# Side-chain changes in an antibody Fv modelled against a Barstar family protein

The surface that the antibody covers on its target, a Barstar family protein from Hymenobacter, comprises an acidic helical stretch, neighbouring loops, and a helical patch with exposed aromatic side chains. All complex structures are predictions, and every effect on binding is computed from them rather than measured.

Target sequence: MVVVIDARQITDHVSFHTVFAQAFGFPEFYGKNMEAWIDCMSYLDQSTARMTTVHCEAGSAVTLRLDYAADFLERLPMIFQDLIECSAFVNWRRAVNNMPGILILAYHN

Starting Fv: VH: EVQLQESGPGLVKPSQSLSLTCTVTGYSITSEGYWNWLRQLPGNKLEWMGYIDDDGDTKYNPSLKRRISITRDTSKNQFFLQLNSVTTEDTATYYCARITLGYYYRKAYWGQGTSVTVSS VL: DIQMTQTTSSLSASLGDRVTISCRASQDIFKYLNWYQQKPDGTVKLLIYYASKLQSGVPSRFSGSGSGTDYSLTISNLDQDDIATYFCQQSLRFPRTFGGGTKLEIK

The predicted pose of the binder on its target:
């Protein structure tokens, strides 16, 4: 399963969270911080969790395709780093509990 | 509001199996959550024993893995603990609990606990 | 397994006091730390999750803090209803593990 993020829509921390909340259907009470983002993204293969409206099949992963990724990195290096580190943290937290990784980052310019 | 109630025998002989039932009202055990068994041993020692999740998948504490089984009956909205080959060290208060998924959006609901003594 | 240590097993304080209960993890738990209250009748409630987030319905005089391996629960303006044993619990990895508890008494 592939979810496409147009990184040109990300201009600050607020827009980062808005773009992801729309792309994955985060709940209205979404806290707009990376801790909440980690929680939402950790359960994409669990439709009963109700942390997203976009789900993959159990045991599958989501490819997060970042369009205009080089531009994103140049403009917002700290937000780009947060995305990488928190995506890795999602997969690591699942691995420590013998669950498969859920996020694959793909960059497209 | 979800309510959980433990039930089962309060006395079990060594080498036998301990069987407990958690009866859940106000929420379906096939809805979101981890459906846990925990126990409190003497000296305030709380131990997570395992869960069955809303999909019916189980996870057990490695310290109990050879002896523990958690199952459910979705038609009765109940889940069960079986602990085999008990010893006096299994004397504890046993709790069932629903823990929501996630860590940032967490809720927890515990039963009142049931005392089990393992003695000849 | 991640060991959780509460070095203070019991604590006496007066009504209106401010008390702090400490908890240490054997490794970094990234704030995946919960605080539970167990009343004398055995009733257990979640007070704090993610180290500092207050569960719905819990009075604001309870607060949690910490990061890494060191965490604490603070109870301000101590009330009679706060007589209980308080447990920390890590939720980073399975098996979930608890501290040994801190019993709070009002003198």

Antibody residues are marked heavy or light and numbered sequentially along each chain; all others belong to the target. Initially, the heavy CDR-H3 loop lies across Asn33, Glu35, Ala36, Asp39 and Tyr43, while the light chain covers Phe89, Trp92, Arg93, Val96 and Asn97. Each mutant derives from, and is compared with, the incumbent, the best design so far.

## 1. Heavy position 55

On changing heavy aspartate 55 to glutamate in CDR-H2, predicted binding goes down. The aspartate has no steady contact, whereas the longer glutamate reaches target Thr48, packing against it and forming a hydrogen bond. These added contacts do not explain the decline, and the aspartate stays.

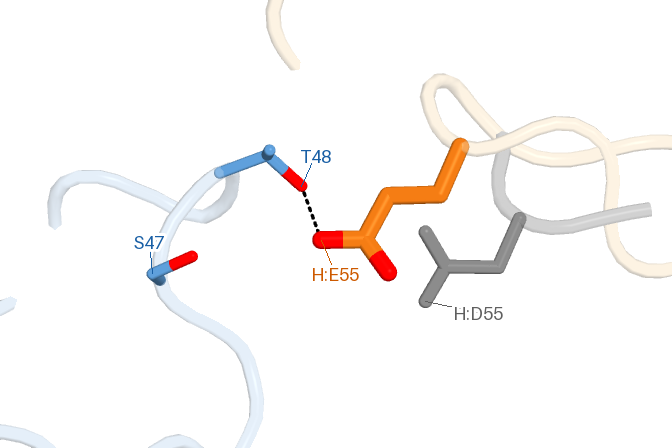
Heavy aspartate 55 to glutamate near target Ser47 and Thr48, with the old side chain gray, the new one orange and target residues blue. In every panel, a dashed line is a polar contact in that particular model; the text goes by what most predictions agree on, which may be fewer bonds.

## 2. Heavy positions 32, 59 and 102

With heavy glutamate 32 to aspartate, lysine 59 to leucine and glycine 102 to proline, predicted binding moves upward. In CDR-H1, heavy Asp32 exchanges packing on Thr48 and Ala49 for a salt bridge to Arg50. Heavy Leu59 gives up the lysine's hydrogen bond to the Asn97 backbone. Heavy Pro102 loses a backbone hydrogen bond to Tyr43 but rests against Met51, as heavy Tyr105 now does too.

Charge pairing and nonpolar contact may outweigh the lost bonds, although no change is isolated. This mutant becomes the incumbent.

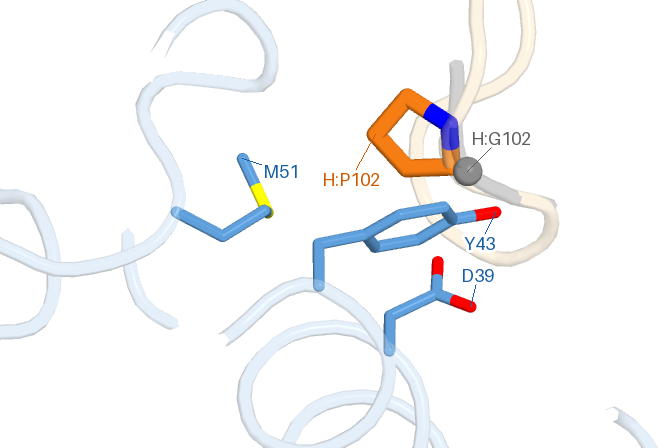
Heavy glycine 102 to proline, with target Asp39, Tyr43 and Met51.

## 3. Heavy positions 55, 104 and 105

According to the prediction, the mutant combining heavy aspartate 55 to alanine, tyrosine 104 to phenylalanine and tyrosine 105 to lysine binds far worse than the incumbent. It cannot be placed reliably on the target.

Heavy Asp55 only grazes Thr48, but both CDR-H3 tyrosines are well engaged. Heavy Tyr104 hydrogen-bonds to Asn33, and heavy Tyr105 bonds to the Gly31 backbone while covering Phe29, Ala36 and Met51. Removing both hydroxyls and putting a charge against nonpolar residues are plausible costs.

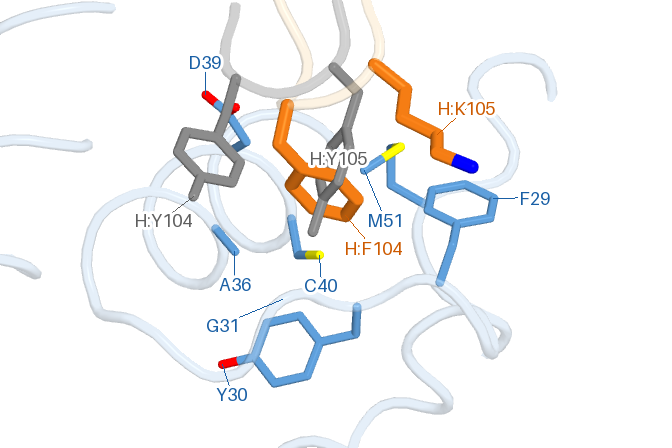
Heavy tyrosine 104 to phenylalanine and tyrosine 105 to lysine, with target Phe29, Gly31, Ala36, Asp39 and Met51.

## 4. Heavy positions 32, 102 and 103

The mutant with heavy aspartate 32 to glutamate, proline 102 to tyrosine and tyrosine 103 to phenylalanine is expected to engage the target much less strongly. No dependable complex emerges. The original residues supply, respectively, the Arg50 salt bridge, contact with Met51, and packing on Arg93 with a backbone bond to Asp39. Replacing a rigid proline with a bulky ring may distort CDR-H3, but the three effects are inseparable.

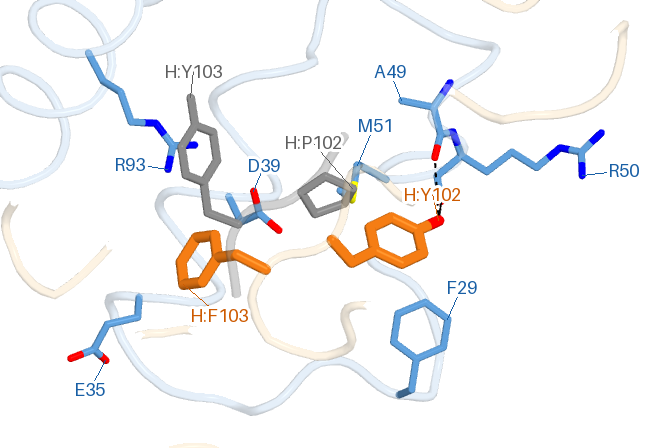
Heavy proline 102 to tyrosine and tyrosine 103 to phenylalanine, with target Asp39, Arg50, Met51 and Arg93.

## 5. Heavy position 104

Predicted affinity after heavy tyrosine 104 to valine stands far below the incumbent's, and the binding mode is uncertain. The tyrosine lies along Asn33, Glu35, Ala36 and Asp39, bonding to Asn33 and, through its backbone, to Asp39. Short, branched valine probably can neither span this surface nor satisfy its polar groups.

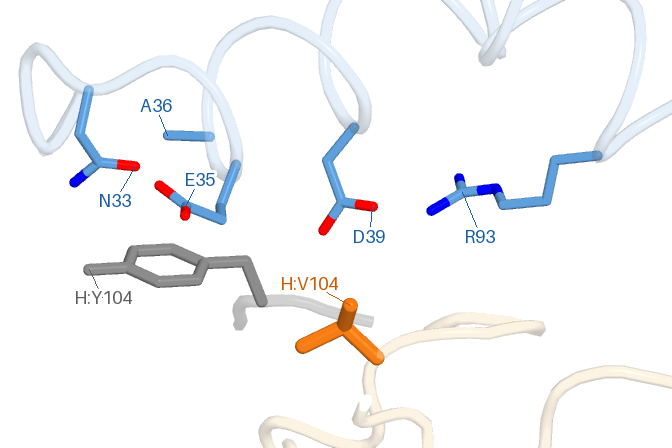
Heavy tyrosine 104 to valine, laid onto the incumbent's pose beside target Asn33, Glu35, Ala36 and Asp39.

## 6. Light position 32

For light tyrosine 32 to isoleucine, the computed verdict is a large loss. This CDR-L1 tyrosine packs against Phe89 and Arg93 and hydrogen-bonds to the arginine, while the mutant has no trustworthy placement. Isoleucine lacks both the flat ring and the hydroxyl, suggesting that hydrophobicity alone is insufficient here.

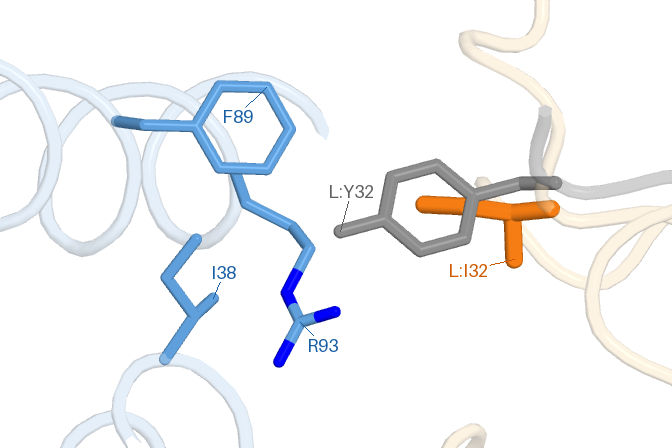
Light tyrosine 32 to isoleucine, with target Ile38, Phe89 and Arg93.

## 7. Heavy positions 34 and 104, light position 96

On combining heavy tyrosine 34 to methionine, heavy tyrosine 104 to asparagine and light arginine 96 to lysine, predicted binding drops sharply. The complex is left unresolved. Of the replaced residues, only heavy Tyr104 steadily touches the target. Asparagine is polar but cannot match its reach across Asn33 to Asp39, a likely cost, though the other changes may act indirectly.

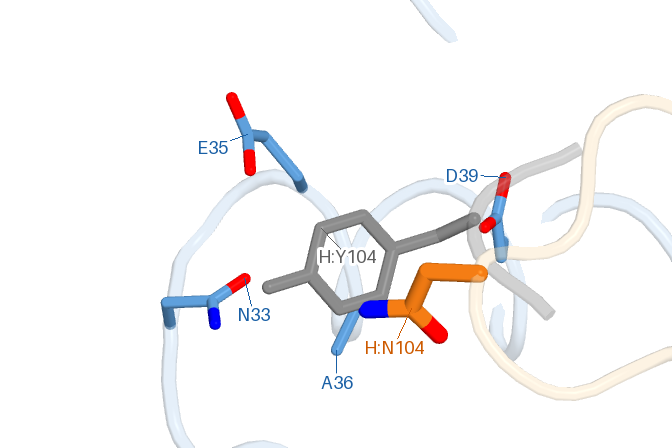
Heavy tyrosine 104 to asparagine, with target Asn33, Glu35, Ala36 and Asp39.

## 8. Heavy positions 32, 101 and 105

With heavy aspartate 32 to glutamate, leucine 101 to methionine and tyrosine 105 to asparagine, modelled binding moves downward. Heavy Met101 reproduces the leucine's packing on Tyr43 and Ala49 and its backbone bond to Tyr43. Heavy Glu32 returns to Thr48 and Ala49, abandoning Arg50. Heavy Asn105 merely brushes Phe29 and Asp39, losing the tyrosine's broad packing and Gly31 bond. The cost therefore probably arises at heavy position 32, 105 or both.

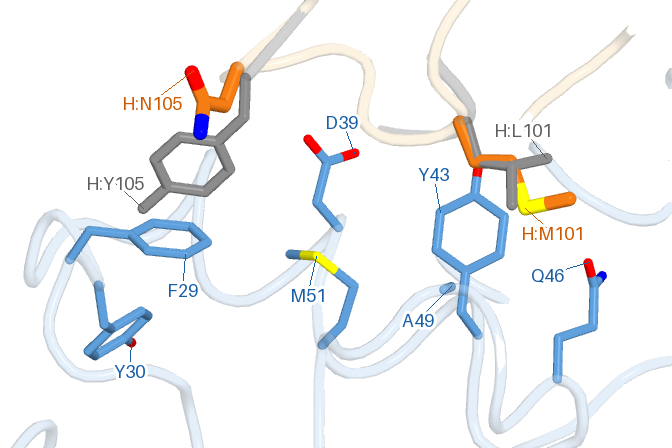
Heavy tyrosine 105 to asparagine and leucine 101 to methionine, with target Phe29, Asp39, Tyr43, Ala49 and Met51.

## 9. Heavy position 55, light positions 92 and 94

The mutant carrying heavy aspartate 55 to asparagine, light leucine 92 to threonine and light phenylalanine 94 to tyrosine is predicted to bind far worse. Its orientation is unreliable. In the incumbent, heavy Asp55 is peripheral, both CDR-L3 residues bond to Asn97 through their backbones, and light Leu92 lies against Trp92. Smaller, more polar threonine may cover that tryptophan poorly, but its contribution is not isolated.

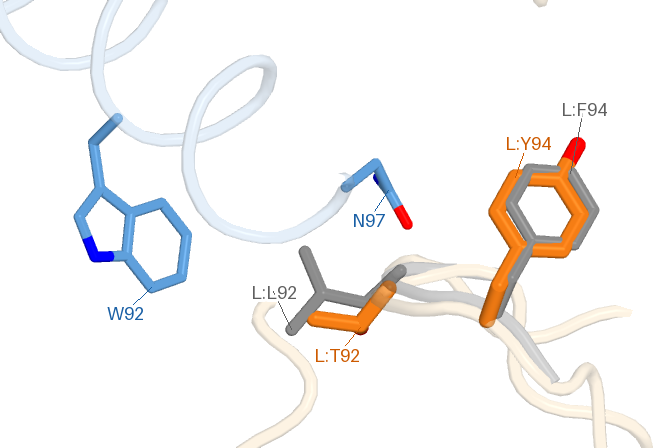
Light leucine 92 to threonine and phenylalanine 94 to tyrosine, laid onto the incumbent's pose beside target Trp92 and Asn97.

## 10. Light position 94

The light phenylalanine 94 to leucine mutant engages the target much less strongly in the model, with no credible docking position. The phenylalanine's only steady contact is a backbone bond to Asn97, which leucine could also make, so contacts do not explain the result. The exact side-chain shape may help position CDR-L3.

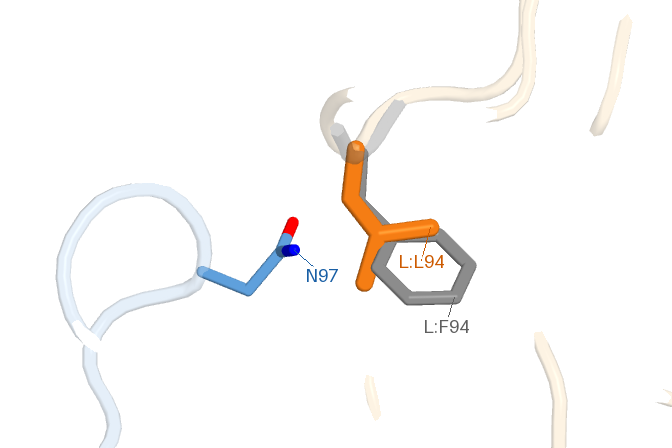
Light phenylalanine 94 to leucine, laid onto the incumbent's pose beside target Asn97.

## 11. Heavy position 101

Expected affinity after heavy leucine 101 to phenylalanine falls well below the incumbent's. No firm arrangement is obtained. Leucine fits against Tyr43 and Ala49, and flexible methionine preserves those contacts in mutant 8, so a rigid aromatic ring is probably too bulky for this site.

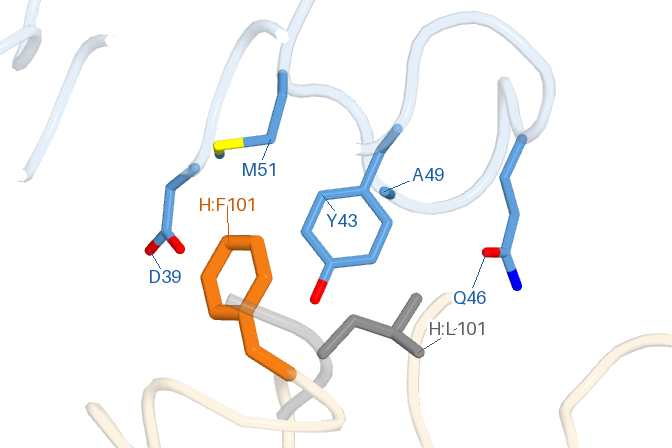
Heavy leucine 101 to phenylalanine, laid onto the incumbent's pose beside target Tyr43, Ala49 and Met51.

## 12. Heavy position 103

For heavy tyrosine 103 to tryptophan, the predicted verdict is a substantial loss, without a reliable complex. The tyrosine packs on Arg93 while its backbone bonds to Asp39, linking two helical segments. The larger indole, which also lacks the hydroxyl, may be unable to preserve that geometry.

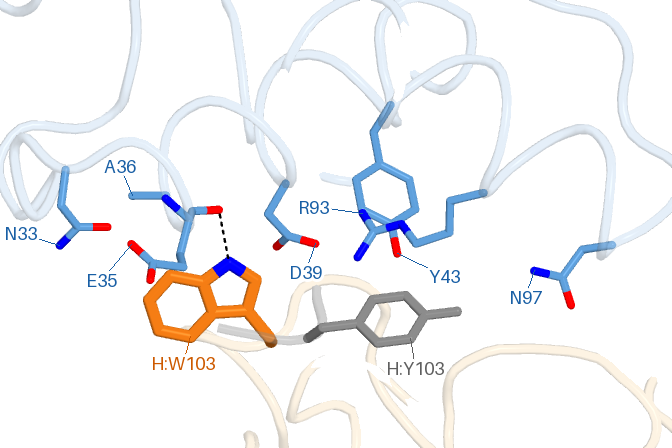
Heavy tyrosine 103 to tryptophan, with target Asp39, Tyr43, Arg93 and Asn97.

## 13. Heavy position 105

On changing heavy tyrosine 105 to leucine, computed binding goes down steeply and the placement becomes doubtful. Leucine chemically suits Phe29, Ala36 and Met51, but offers no hydroxyl to the Gly31 backbone. The site appears to require tyrosine's combination of a broad ring and a polar tip.

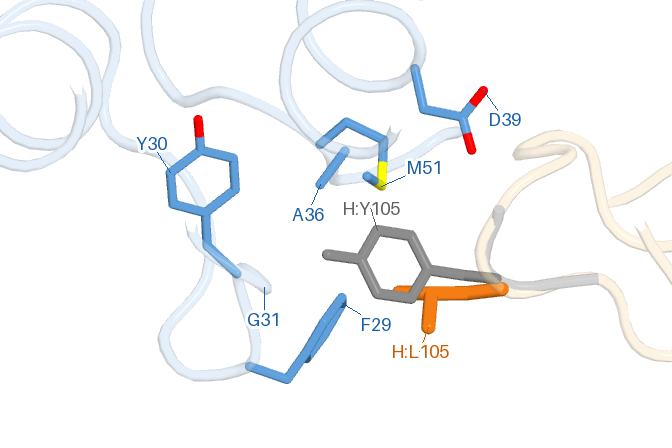
Heavy tyrosine 105 to leucine, with target Phe29, Gly31, Ala36 and Met51.

## 14. Heavy positions 32 and 53, light position 32

With heavy aspartate 32 to glutamate, heavy aspartate 53 to serine and light tyrosine 32 to glutamine, predicted binding moves far downward. Heavy Glu32 again trades Arg50 for Thr48 and Ala49, and heavy position 53 has no steady contact before or after. Light Gln32 retains the Arg93 hydrogen bond but loses packing on Phe89 and Arg93. Heavy Tyr105 gains a backbone bond to Asp39.

Together with mutant 6, this suggests that light position 32 needs its ring, although the heavy changes may contribute.

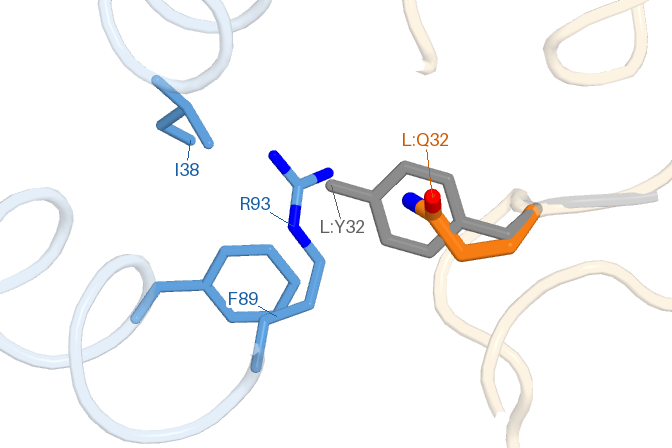
Light tyrosine 32 to glutamine, with target Ile38, Phe89 and Arg93.

## 15. Heavy position 106

According to the prediction, heavy arginine 106 to tyrosine binds the target better than the incumbent. Neither residue makes steady target contact, but their CDR-H3 neighbours shift. Heavy Tyr103 gains a hydrogen bond to Asn97, heavy Tyr105 adds packing and a backbone bond to Asp39, and heavy Tyr104 loses packing on Asn33. The change plausibly reseats the loop, and it is carried forward.

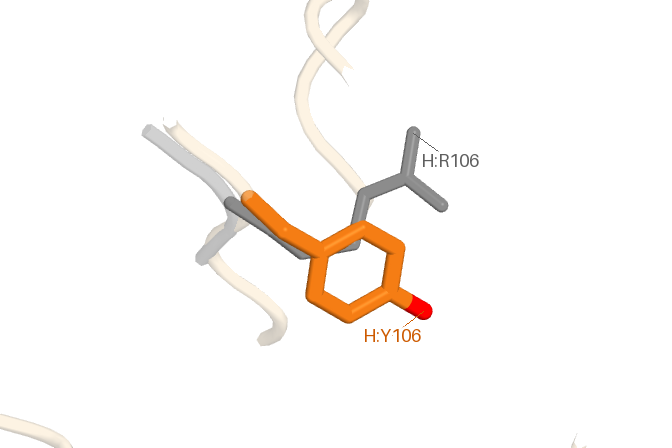
Heavy arginine 106 to tyrosine, with no target residue close enough to draw.

## 16. Heavy position 105, light positions 50 and 92

The mutant with heavy tyrosine 105 to phenylalanine, light tyrosine 50 to glutamine and light leucine 92 to aspartate is expected to engage the target far less strongly. Its position cannot be established. The changes remove the hydroxyl facing Gly31, remove the CDR-L2 ring lying on Glu35, and substitute a charge for the leucine against Trp92. Any of these could be responsible.

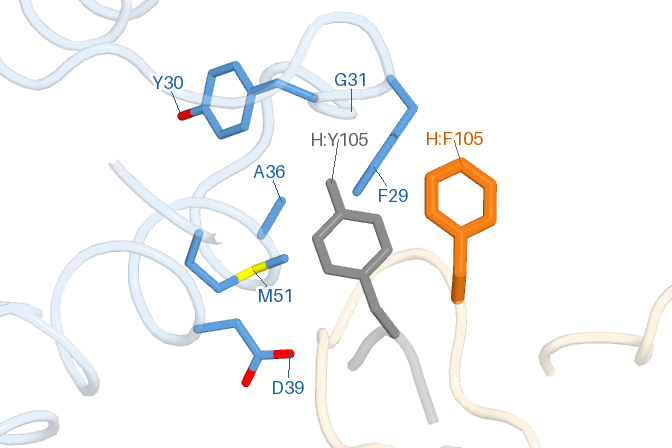
Heavy tyrosine 105 to phenylalanine, laid onto the incumbent's pose beside target Phe29, Gly31, Ala36 and Met51.

## 17. Light position 96

Predicted affinity after light arginine 96 to tryptophan stands above the incumbent's. Neither side chain steadily touches the target. Nearby in CDR-L3, light Arg93 gains a hydrogen bond to the Val96 backbone and light Phe94 gains packing on Asn97. Heavy Leu101 picks up Met51 but loses its backbone bond to Tyr43, while heavy Pro102 leaves Met51 and heavy Asp54 loses packing on Thr48. Tryptophan may support the loops from behind, and the change is retained.

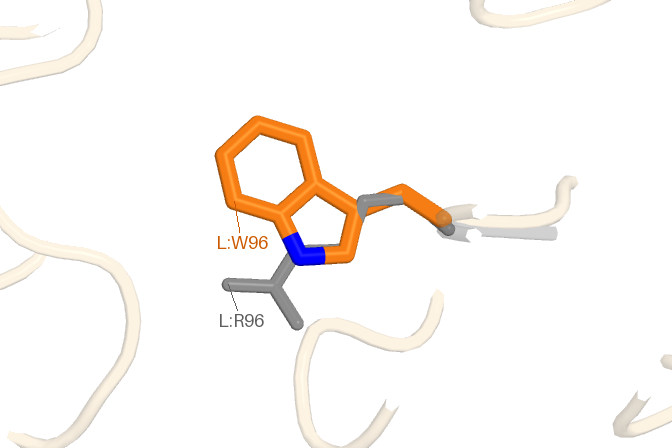
Light arginine 96 to tryptophan, with no target residue close enough to draw.

## The resulting design

Mutant 17 is the best overall, with a confidently modelled interface and predicted binding far better than at the start. It carries heavy Asp32, Leu59, Pro102 and Tyr106, and light Trp96.

Final Fv: VH: EVQLQESGPGLVKPSQSLSLTCTVTGYSITSDGYWNWLRQLPGNKLEWMGYIDDDGDTLYNPSLKRRISITRDTSKNQFFLQLNSVTTEDTATYYCARITLPYYYYKAYWGQGTSVTVSS VL: DIQMTQTTSSLSASLGDRVTISCRASQDIFKYLNWYQQKPDGTVKLLIYYASKLQSGVPSRFSGSGSGTDYSLTISNLDQDDIATYFCQQSLRFPWTFGGGTKLEIK

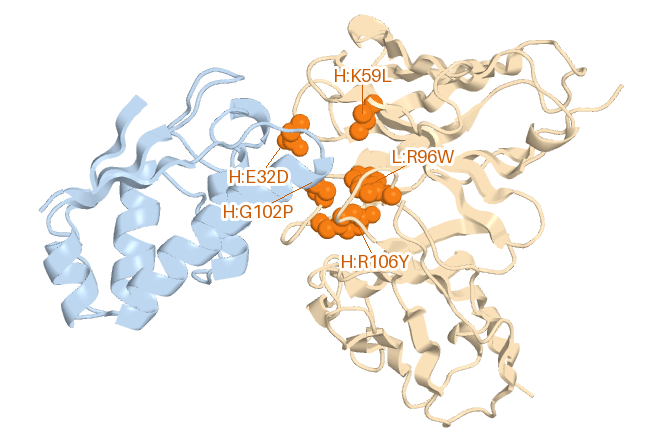
The final complex, with the target pale blue, the binder pale orange and side chains differing from the start as orange spheres.

## What the target wants from a binder

The predictions favor three consecutive heavy tyrosines: Tyr103 against Arg93 and Asn97, Tyr104 along Asn33 to Asp39, and Tyr105 over Phe29, Gly31, Ala36 and Met51. Their rings provide packing, their hydroxyls suit polar partners, and the loop backbone bonds to Asp39. Heavy Leu101 supplies a moderately sized aliphatic contact with Tyr43 and Met51, and heavy Asp54 bonds to Thr48.

On the light chain, the models favor Tyr32 against Phe89 and Arg93, nonpolar Phe30 and Leu92 against Trp92, and Phe94 beside Asn97. Light Tyr50 and Arg93 complete the interface at Glu35 and Val96.

The predictions argue against shrinking the contact aromatics, enlarging heavy positions 101 or 103, and lengthening heavy Asp55. They favor aromatic residues over arginine at heavy 106 and light 96. None of the five retained residues makes steady target contact in the final model, even heavy Asp32, so their predicted benefit probably lies in positioning the residues that do.